The target was a bacterial killer suppression protein.

Target sequence: MDIIFKTKKFQKLCNSEVELIKKFGKTCARKIRARLDDLQAAETLEALRTLPGRCHGLKGDRKNQLSLDVEQPLRLIFEPSNLDIKRKNDGGLDWSSVNEIRVIGVEDTHD

Starting minibinder sequence: SEEEQREAERMARAVHGRVSDADIEFREAKEEGASPGEIGEKLARVVELRAIRARIKELKRRLAA

Computed backbone of the complex, before any changes:
Amino acid sequence: MDIIFKTKKFQKLCNSEVELIKKFGKTCARKIRARLDDLQAAETLEALRTLPGRCHGLKGDRKNQLSLDVEQPLRLIFEPSNLDIKRKNDGGLDWSSVNEIRVIGVEDTHD
Amino acid sequence: SEEEQREAERMARAVHGRVSDADIEFREAKEEGASPGEIGEKLARVVELRAIRARIKELKRRLAA
């Protein structure tokens, strides 16, 4: 999928292995890179259902955002960046229609 | 040709970077409460760049066939 970033700051951080390790430590930085590589390689978000990281949608106010596990308790947070986001008949996000994502950041979601 | 495929790949990378930058600018303008006119111009830039990116992806698909 195409990957864009919510902020230039986080984009630059993810593009520098040294800075990523400096901020998150070696283990977490490696997992962040692995998740970003999986997202890059996937044709649509649907492919993430079968990959490591327990990819799932968030609840409530964040229902349009998704989470991938990195180093506990931290999560990689992102959202669909398609201008026209499609929904299934049950109102859930159509993951097979998502071919571009916006990375929001790394945070503890307590989910 | 191989040369055409390499050029299409370079164009795809360049335009994707511009889509990312334009998206950031559009979202920042909305958060800062910019005028409707300024927000509209930045959205139009995002839409334009996404259309260019889609055309380049189509070209890449045809060259790979």

All structures described here were computed, and the effect of each sequence change was inferred from how the predicted interface was rated, with nothing measured.

The first mutant, I24L, was a poorer predicted binder than the starting design. Ile24, on the binder's first helix, had rested against the target's Lys6, Thr7 and Lys8. Leucine kept only Lys8, and a new contact between binder Val46 and target Leu83 did not make up the difference. The two side chains are equally large, so isoleucine's branch close to the backbone probably suited the loop at Lys6 and Thr7 better. The starting design remained the running best.

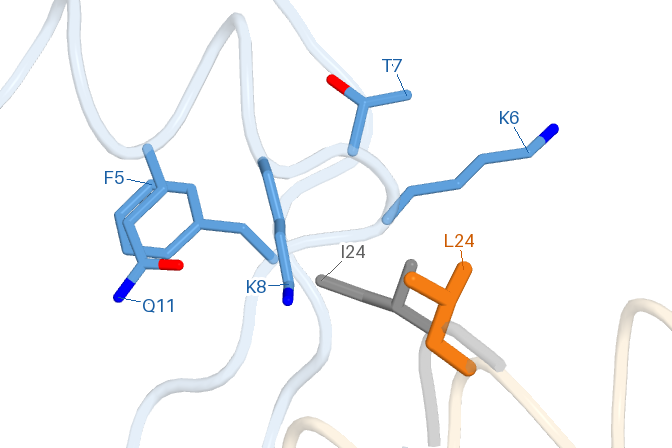
The I24L edit beside target Lys6, Thr7 and Lys8, with the old side chain in gray, the new one in orange and the target's residues in blue. Only one of the repeated predictions is pictured each time, with dashes for its possible hydrogen bonds; the description keeps to bonds found in a majority of the models.

With E31R, the modelled interaction was essentially unchanged. Glu31, farther along the first helix, had only grazed the target's Lys6, and arginine found no lasting partner. Tolerance of a full charge reversal suggested that this position lay at the margin of the interface. The edit was not kept.

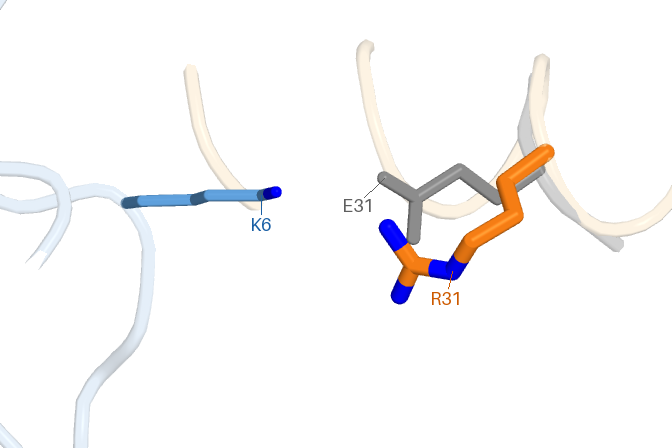
The E31R edit near target Lys6.

D23A was predicted to destabilize the complex severely. The binder's Asp23 had lain against target Ile4 and formed a salt bridge with Arg102, both on strands. Alanine has no charge and little reach, and the mutant could not be placed reliably on the target. Loss of the salt bridge was a likely cause, although the Ile4 contact may also have mattered.

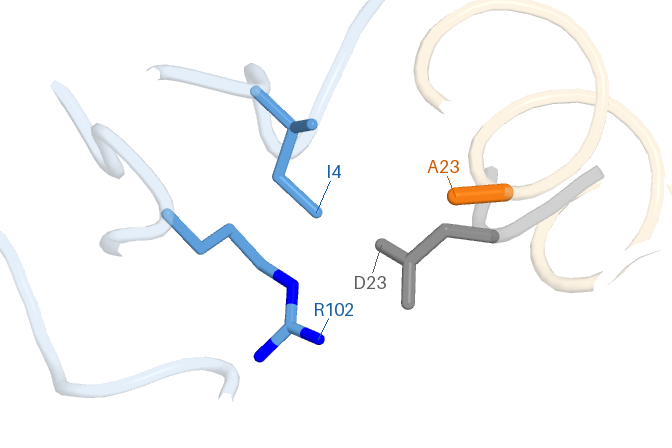
The D23A edit with target Ile4 and Arg102.

The calculation strongly disfavored R53Y. From the binder's second helix, Arg53 had formed salt bridges with the target's Asp2 and Glu100. Arginine's broad, positively charged tip can span neighboring carboxylates, which a neutral tyrosine cannot do in the same way. No trustworthy arrangement of the complex emerged, so the explanation rested on what had been removed.

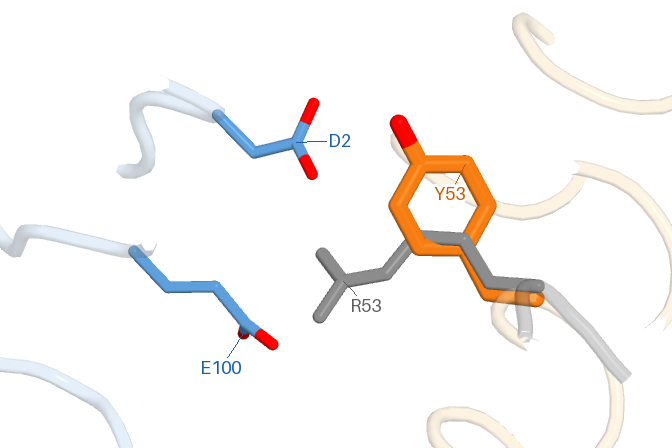
The R53Y edit with target Asp2 and Glu100.

D21Y was expected to reduce affinity. Asp21, on the binder's first helix, had made a salt bridge with Lys8 on a target helix. Tyrosine still lay against that lysine but offered no opposite charge, and simple contact was apparently worth less than the ion pair. Asp21 stayed.

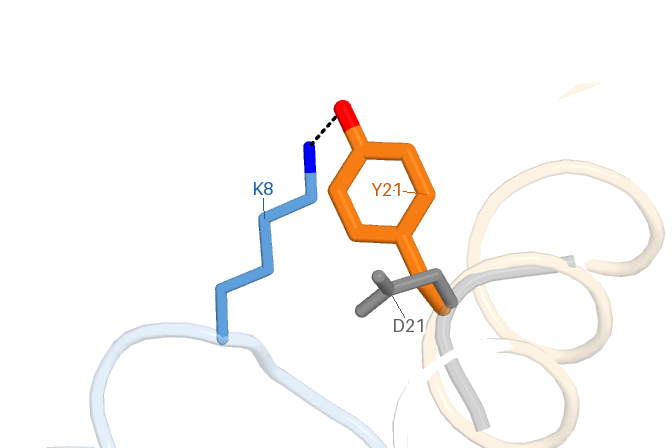
The D21Y edit next to target Lys8.

S20T was neither favored nor disfavored by the calculation. Ser20, on the binder's first helix, had touched the target's Ile4, and threonine did the same. The added methyl group was accommodated but brought no new interaction, and the edit was not carried forward.

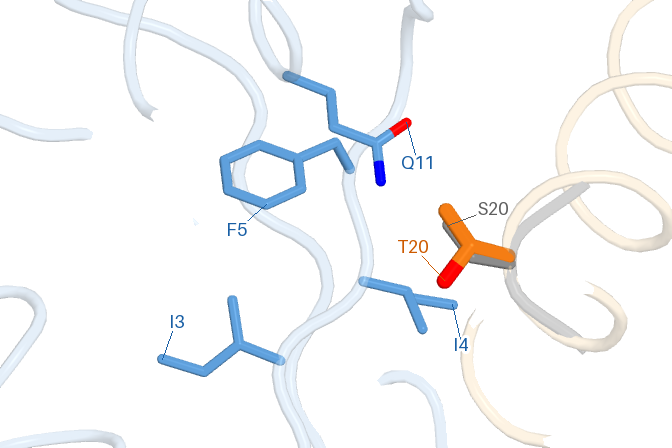
The S20T edit with target Ile3, Ile4, Phe5 and Gln11.

The modelled interaction got weaker with I24E. A glutamate might seem a natural partner for the target's Lys6 and Lys8, yet the mutant's position on the target was uncertain. Together with the leucine result, this suggested that the binder's Ile24 contributed a close nonpolar fit against Lys6, Thr7 and Lys8, which neither opposite charge nor a differently shaped hydrocarbon replaced.

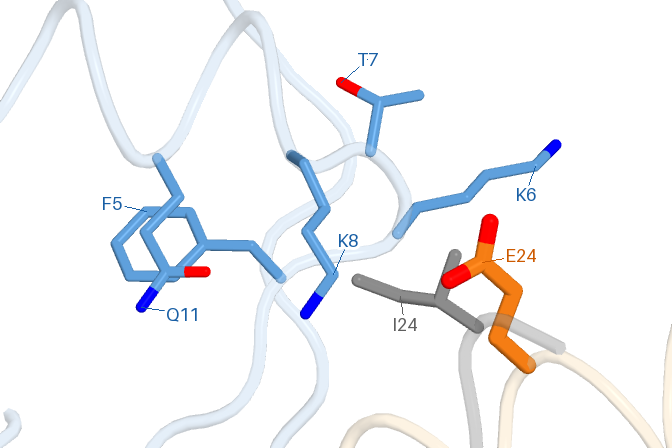
The I24E edit beside target Lys6, Thr7 and Lys8.

D23Y was a much poorer predicted binder. As with alanine, the carboxylate that had paired with the target's Arg102 was gone, and the calculation did not settle on a dependable binding mode. A large neutral residue had now fared as badly as a small one, which pointed to aspartate's charge as the feature that mattered, though the ring may also have been too bulky beside target Ile4.

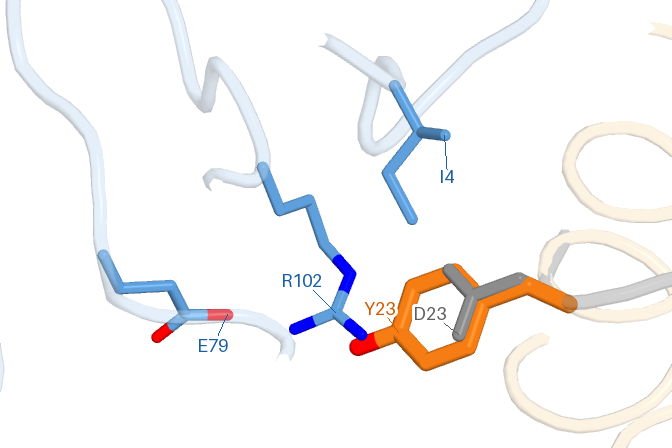
The D23Y mutant laid onto the earlier design's pose, with target Ile4, Glu79 and Arg102.

R50W was predicted to destabilize the complex. Arg50, on the binder's second helix, had hydrogen-bonded to the backbone of target Ser81, leaned on Leu83 in the same loop and formed a salt bridge with Glu100. Tryptophan could in principle cover a leucine, but it lacks arginine's charge and flexible reach. The mutant had no well-defined placement, leaving open which loss counted most.

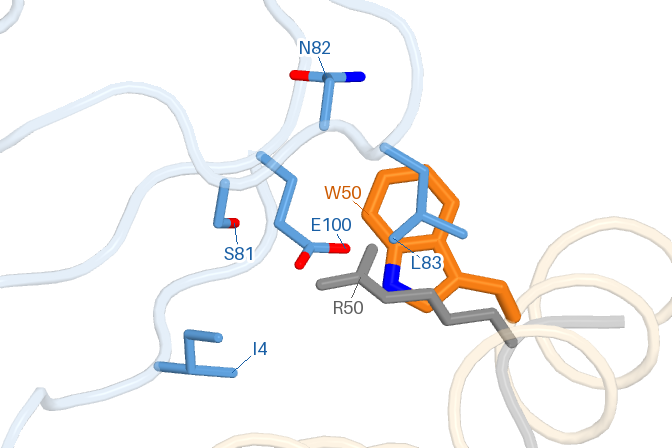
The R50W edit with target Ser81, Leu83 and Glu100.

G17Q was expected to enhance affinity. Gly17, on the binder's first helix, had made no consistent contact with the target, whereas glutamine reached across to hydrogen-bond with Gln11 on a target helix. The new bond plausibly explained the gain, and glutamine is also generally more comfortable in a helix than glycine. This mutant became the running best.

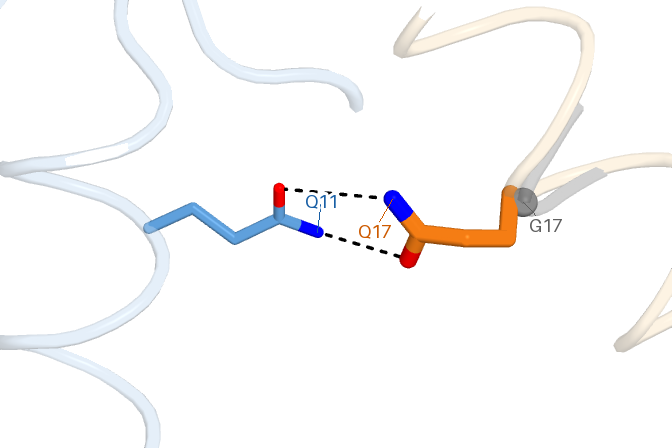
The G17Q edit opposite target Gln11.

K57D, made on the G17Q design, weakened the modelled interaction sharply. The binder's Lys57, on the second helix, had formed a salt bridge with target Asp2. The edit replaced that attraction with a short side chain of the same charge as Asp2, and no convincing complex was obtained. Both the lost pairing and repulsion could have contributed. Lys57 was retained.

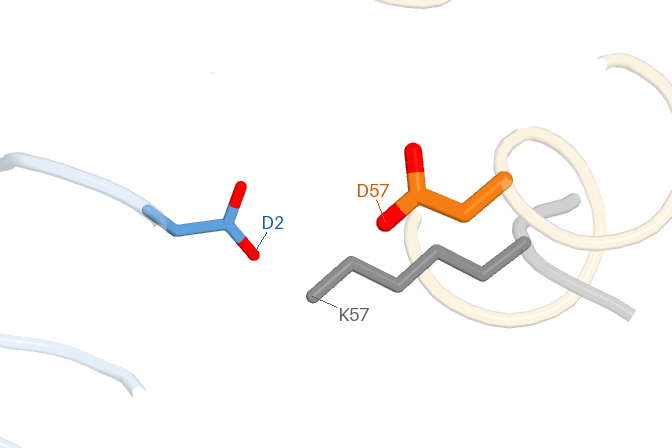
The K57D edit near target Asp2.

S20N was strongly favored by the calculation. Asparagine preserved the contact that the binder's Ser20 had made with target Ile4 and added a hydrogen bond to the backbone of Phe5. Elsewhere, binder Arg53 settled against target Asp2. The amide apparently reached a backbone group on the strand that the shorter serine and threonine had not engaged. The running best now carried G17Q and S20N.

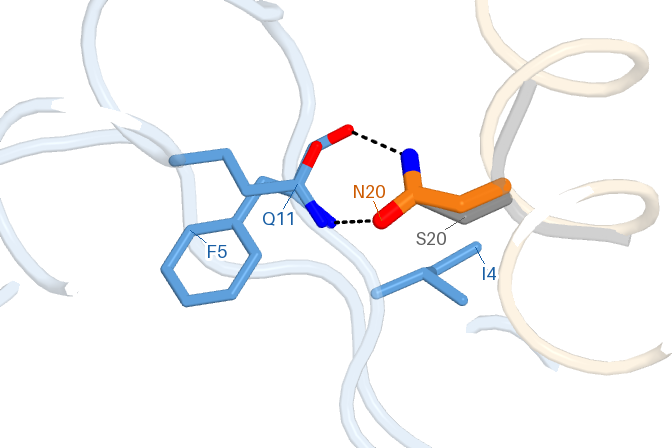
The S20N edit with target Ile4, Phe5 and Gln11.

N20E gave a poorer predicted binder than that design. Glutamate kept the Ile4 contact and a hydrogen bond to the Phe5 backbone, and it also pressed against the target's Phe5 and Gln11, hydrogen-bonding to the latter. The contacts alone did not explain the result. One possibility was that a longer, charged side chain cost more to strip of water and hold in place than its extra contacts returned.

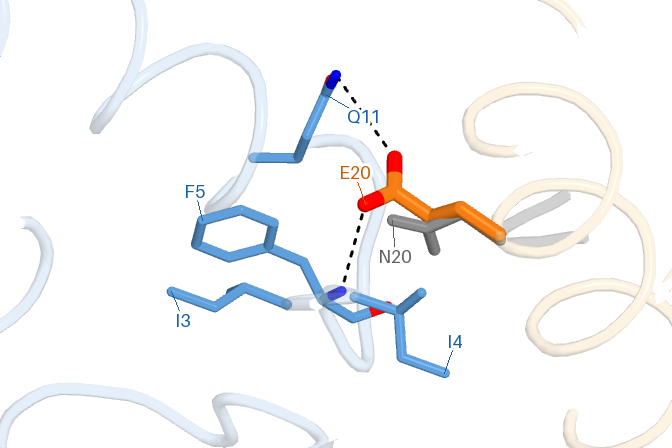
The N20E edit with target Ile3, Ile4, Phe5 and Gln11.

N20G was expected to reduce affinity. With no side chain at binder position 20, the hydrogen bond to the target's Phe5 backbone disappeared and only a faint touch on Ile4 remained. Those losses fitted the outcome, and glycine may also have loosened the helix. Asn20 stayed in the running best.

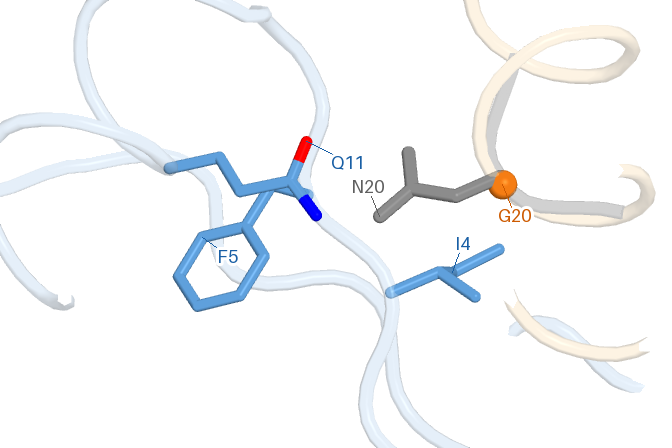
The N20G edit with target Ile4, Phe5 and Gln11.

The modelled interaction got stronger with H16N. His16, on the binder's first helix, had lain against target Asp2 and hydrogen-bonded to the backbone of Ile3. Asparagine kept the backbone bond and gave up the Asp2 contact, while binder Lys57 came to rest against Asp2. The smaller residue may have left more room for the lysine, though this was only an inference. The gain came despite binder Arg27 lying near the like-charged target Lys6. H16N joined G17Q and S20N in the running best.

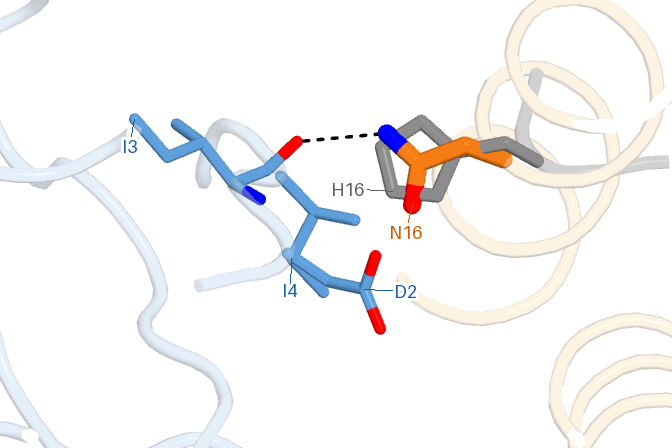
The H16N edit with target Asp2, Ile3 and Ile4.

R53Y, tried again on this background, was once more predicted to destabilize the complex greatly. This time the interface could be examined. Tyrosine touched target Asp2 and hydrogen-bonded to it, but the salt bridges to Asp2 and Glu100 were gone, and binder Arg50 now sat near the target's similarly charged Arg102. A neutral hydrogen bond seemed a poor substitute for a positive charge shared between these acids.

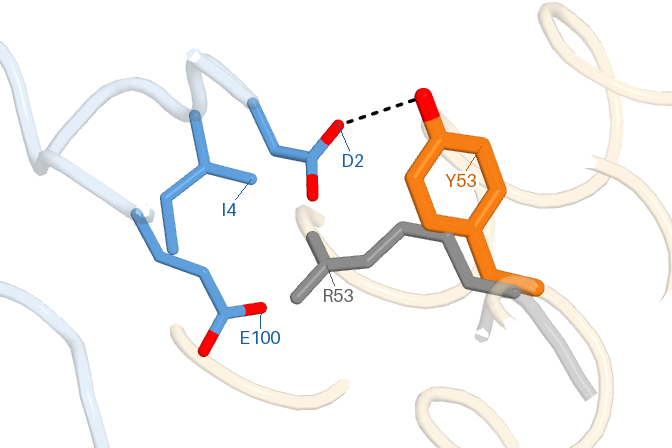
The R53Y edit with target Asp2, Ile4 and Glu100.

K57Y was heavily disfavored by the calculation. Tyrosine stayed in contact with target Asp2 but exchanged the lysine's salt bridge for a hydrogen bond, and binder Arg50 again came close to target Arg102. Since a neutral residue at binder position 57 was very costly, as the acidic one had been, the positive charge itself appeared to be needed.

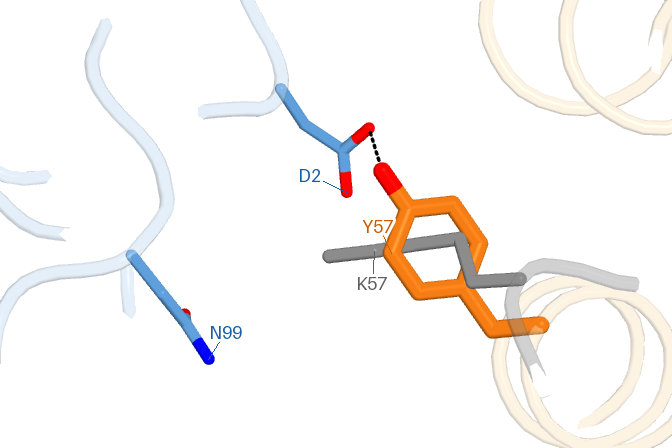
The K57Y edit with target Asp2 and Asn99.

N20W was expected to reduce affinity substantially. Tryptophan retained the Ile4 contact and a hydrogen bond to the Phe5 backbone, and it spread over the target's Phe5, Lys8 and Gln11. Binder Asp21 regained its salt bridge with Lys8, which had lapsed in the running best. However, binder Gln17 lost its hydrogen bond to Gln11, and Ile24 came away from Lys6 and Thr7. The bulky ring seemed to make its own contacts at the expense of its neighbors', and the edit was not kept.

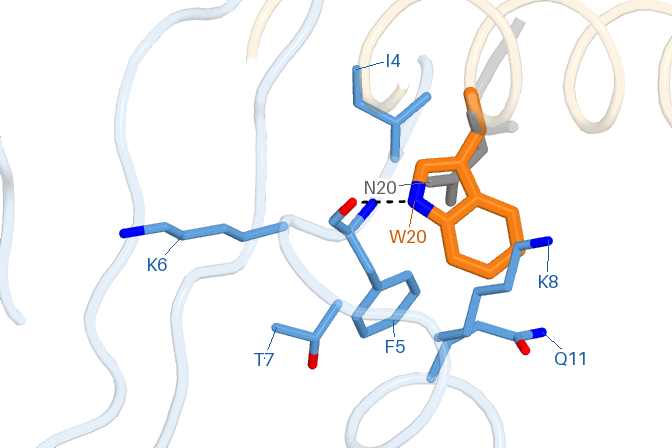
The N20W edit with target Ile4, Phe5, Lys6, Thr7, Lys8 and Gln11.

The best design overall combined H16N, G17Q and S20N. It was a far better predicted binder than the starting design, and its interface was modelled with confidence.

Final sequence: SEEEQREAERMARAVNQRVNDADIEFREAKEEGASPGEIGEKLARVVELRAIRARIKELKRRLAA

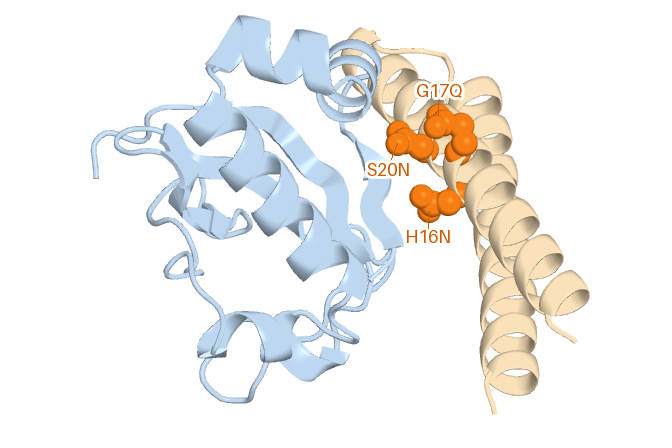
The whole final complex, with the target in pale blue, the binder in pale orange and the side chains that differ from the start as orange spheres.

Against this target, the predictions favored preserving the charge pairs on the strands. The binder needed an acid at position 23 facing target Arg102, and positive side chains at 53 and 57 facing target Asp2, with Arg53 also reaching Glu100. Every replacement tried at these positions carried a large predicted cost, even when tyrosine supplied a hydrogen bond. Binder Arg50 was preferred to tryptophan for engaging target Ser81, Leu83 and Glu100. Binder Arg27 paired with target Glu79 but was never edited, so its contribution was unknown.

Along the binder's first helix, the calculation favored neutral amides: Asn16 and Asn20 for the target backbone at Ile3 and Phe5, and Gln17 for target Gln11. Position 20 gave the largest gain and appeared to need a compact side chain that could still reach the backbone, since glycine, serine and threonine made no such bond, while glutamate and tryptophan made it and still fared worse than asparagine. Isoleucine was the best residue tried at binder position 24, against target Lys6 and Thr7. Aspartate was preferred to tyrosine at 21, although its salt bridge was absent from the final model, and position 31 tolerated either charge. The predictions argued against trading salt bridges for aromatic rings, and against enlarging a side chain merely to touch more of the target.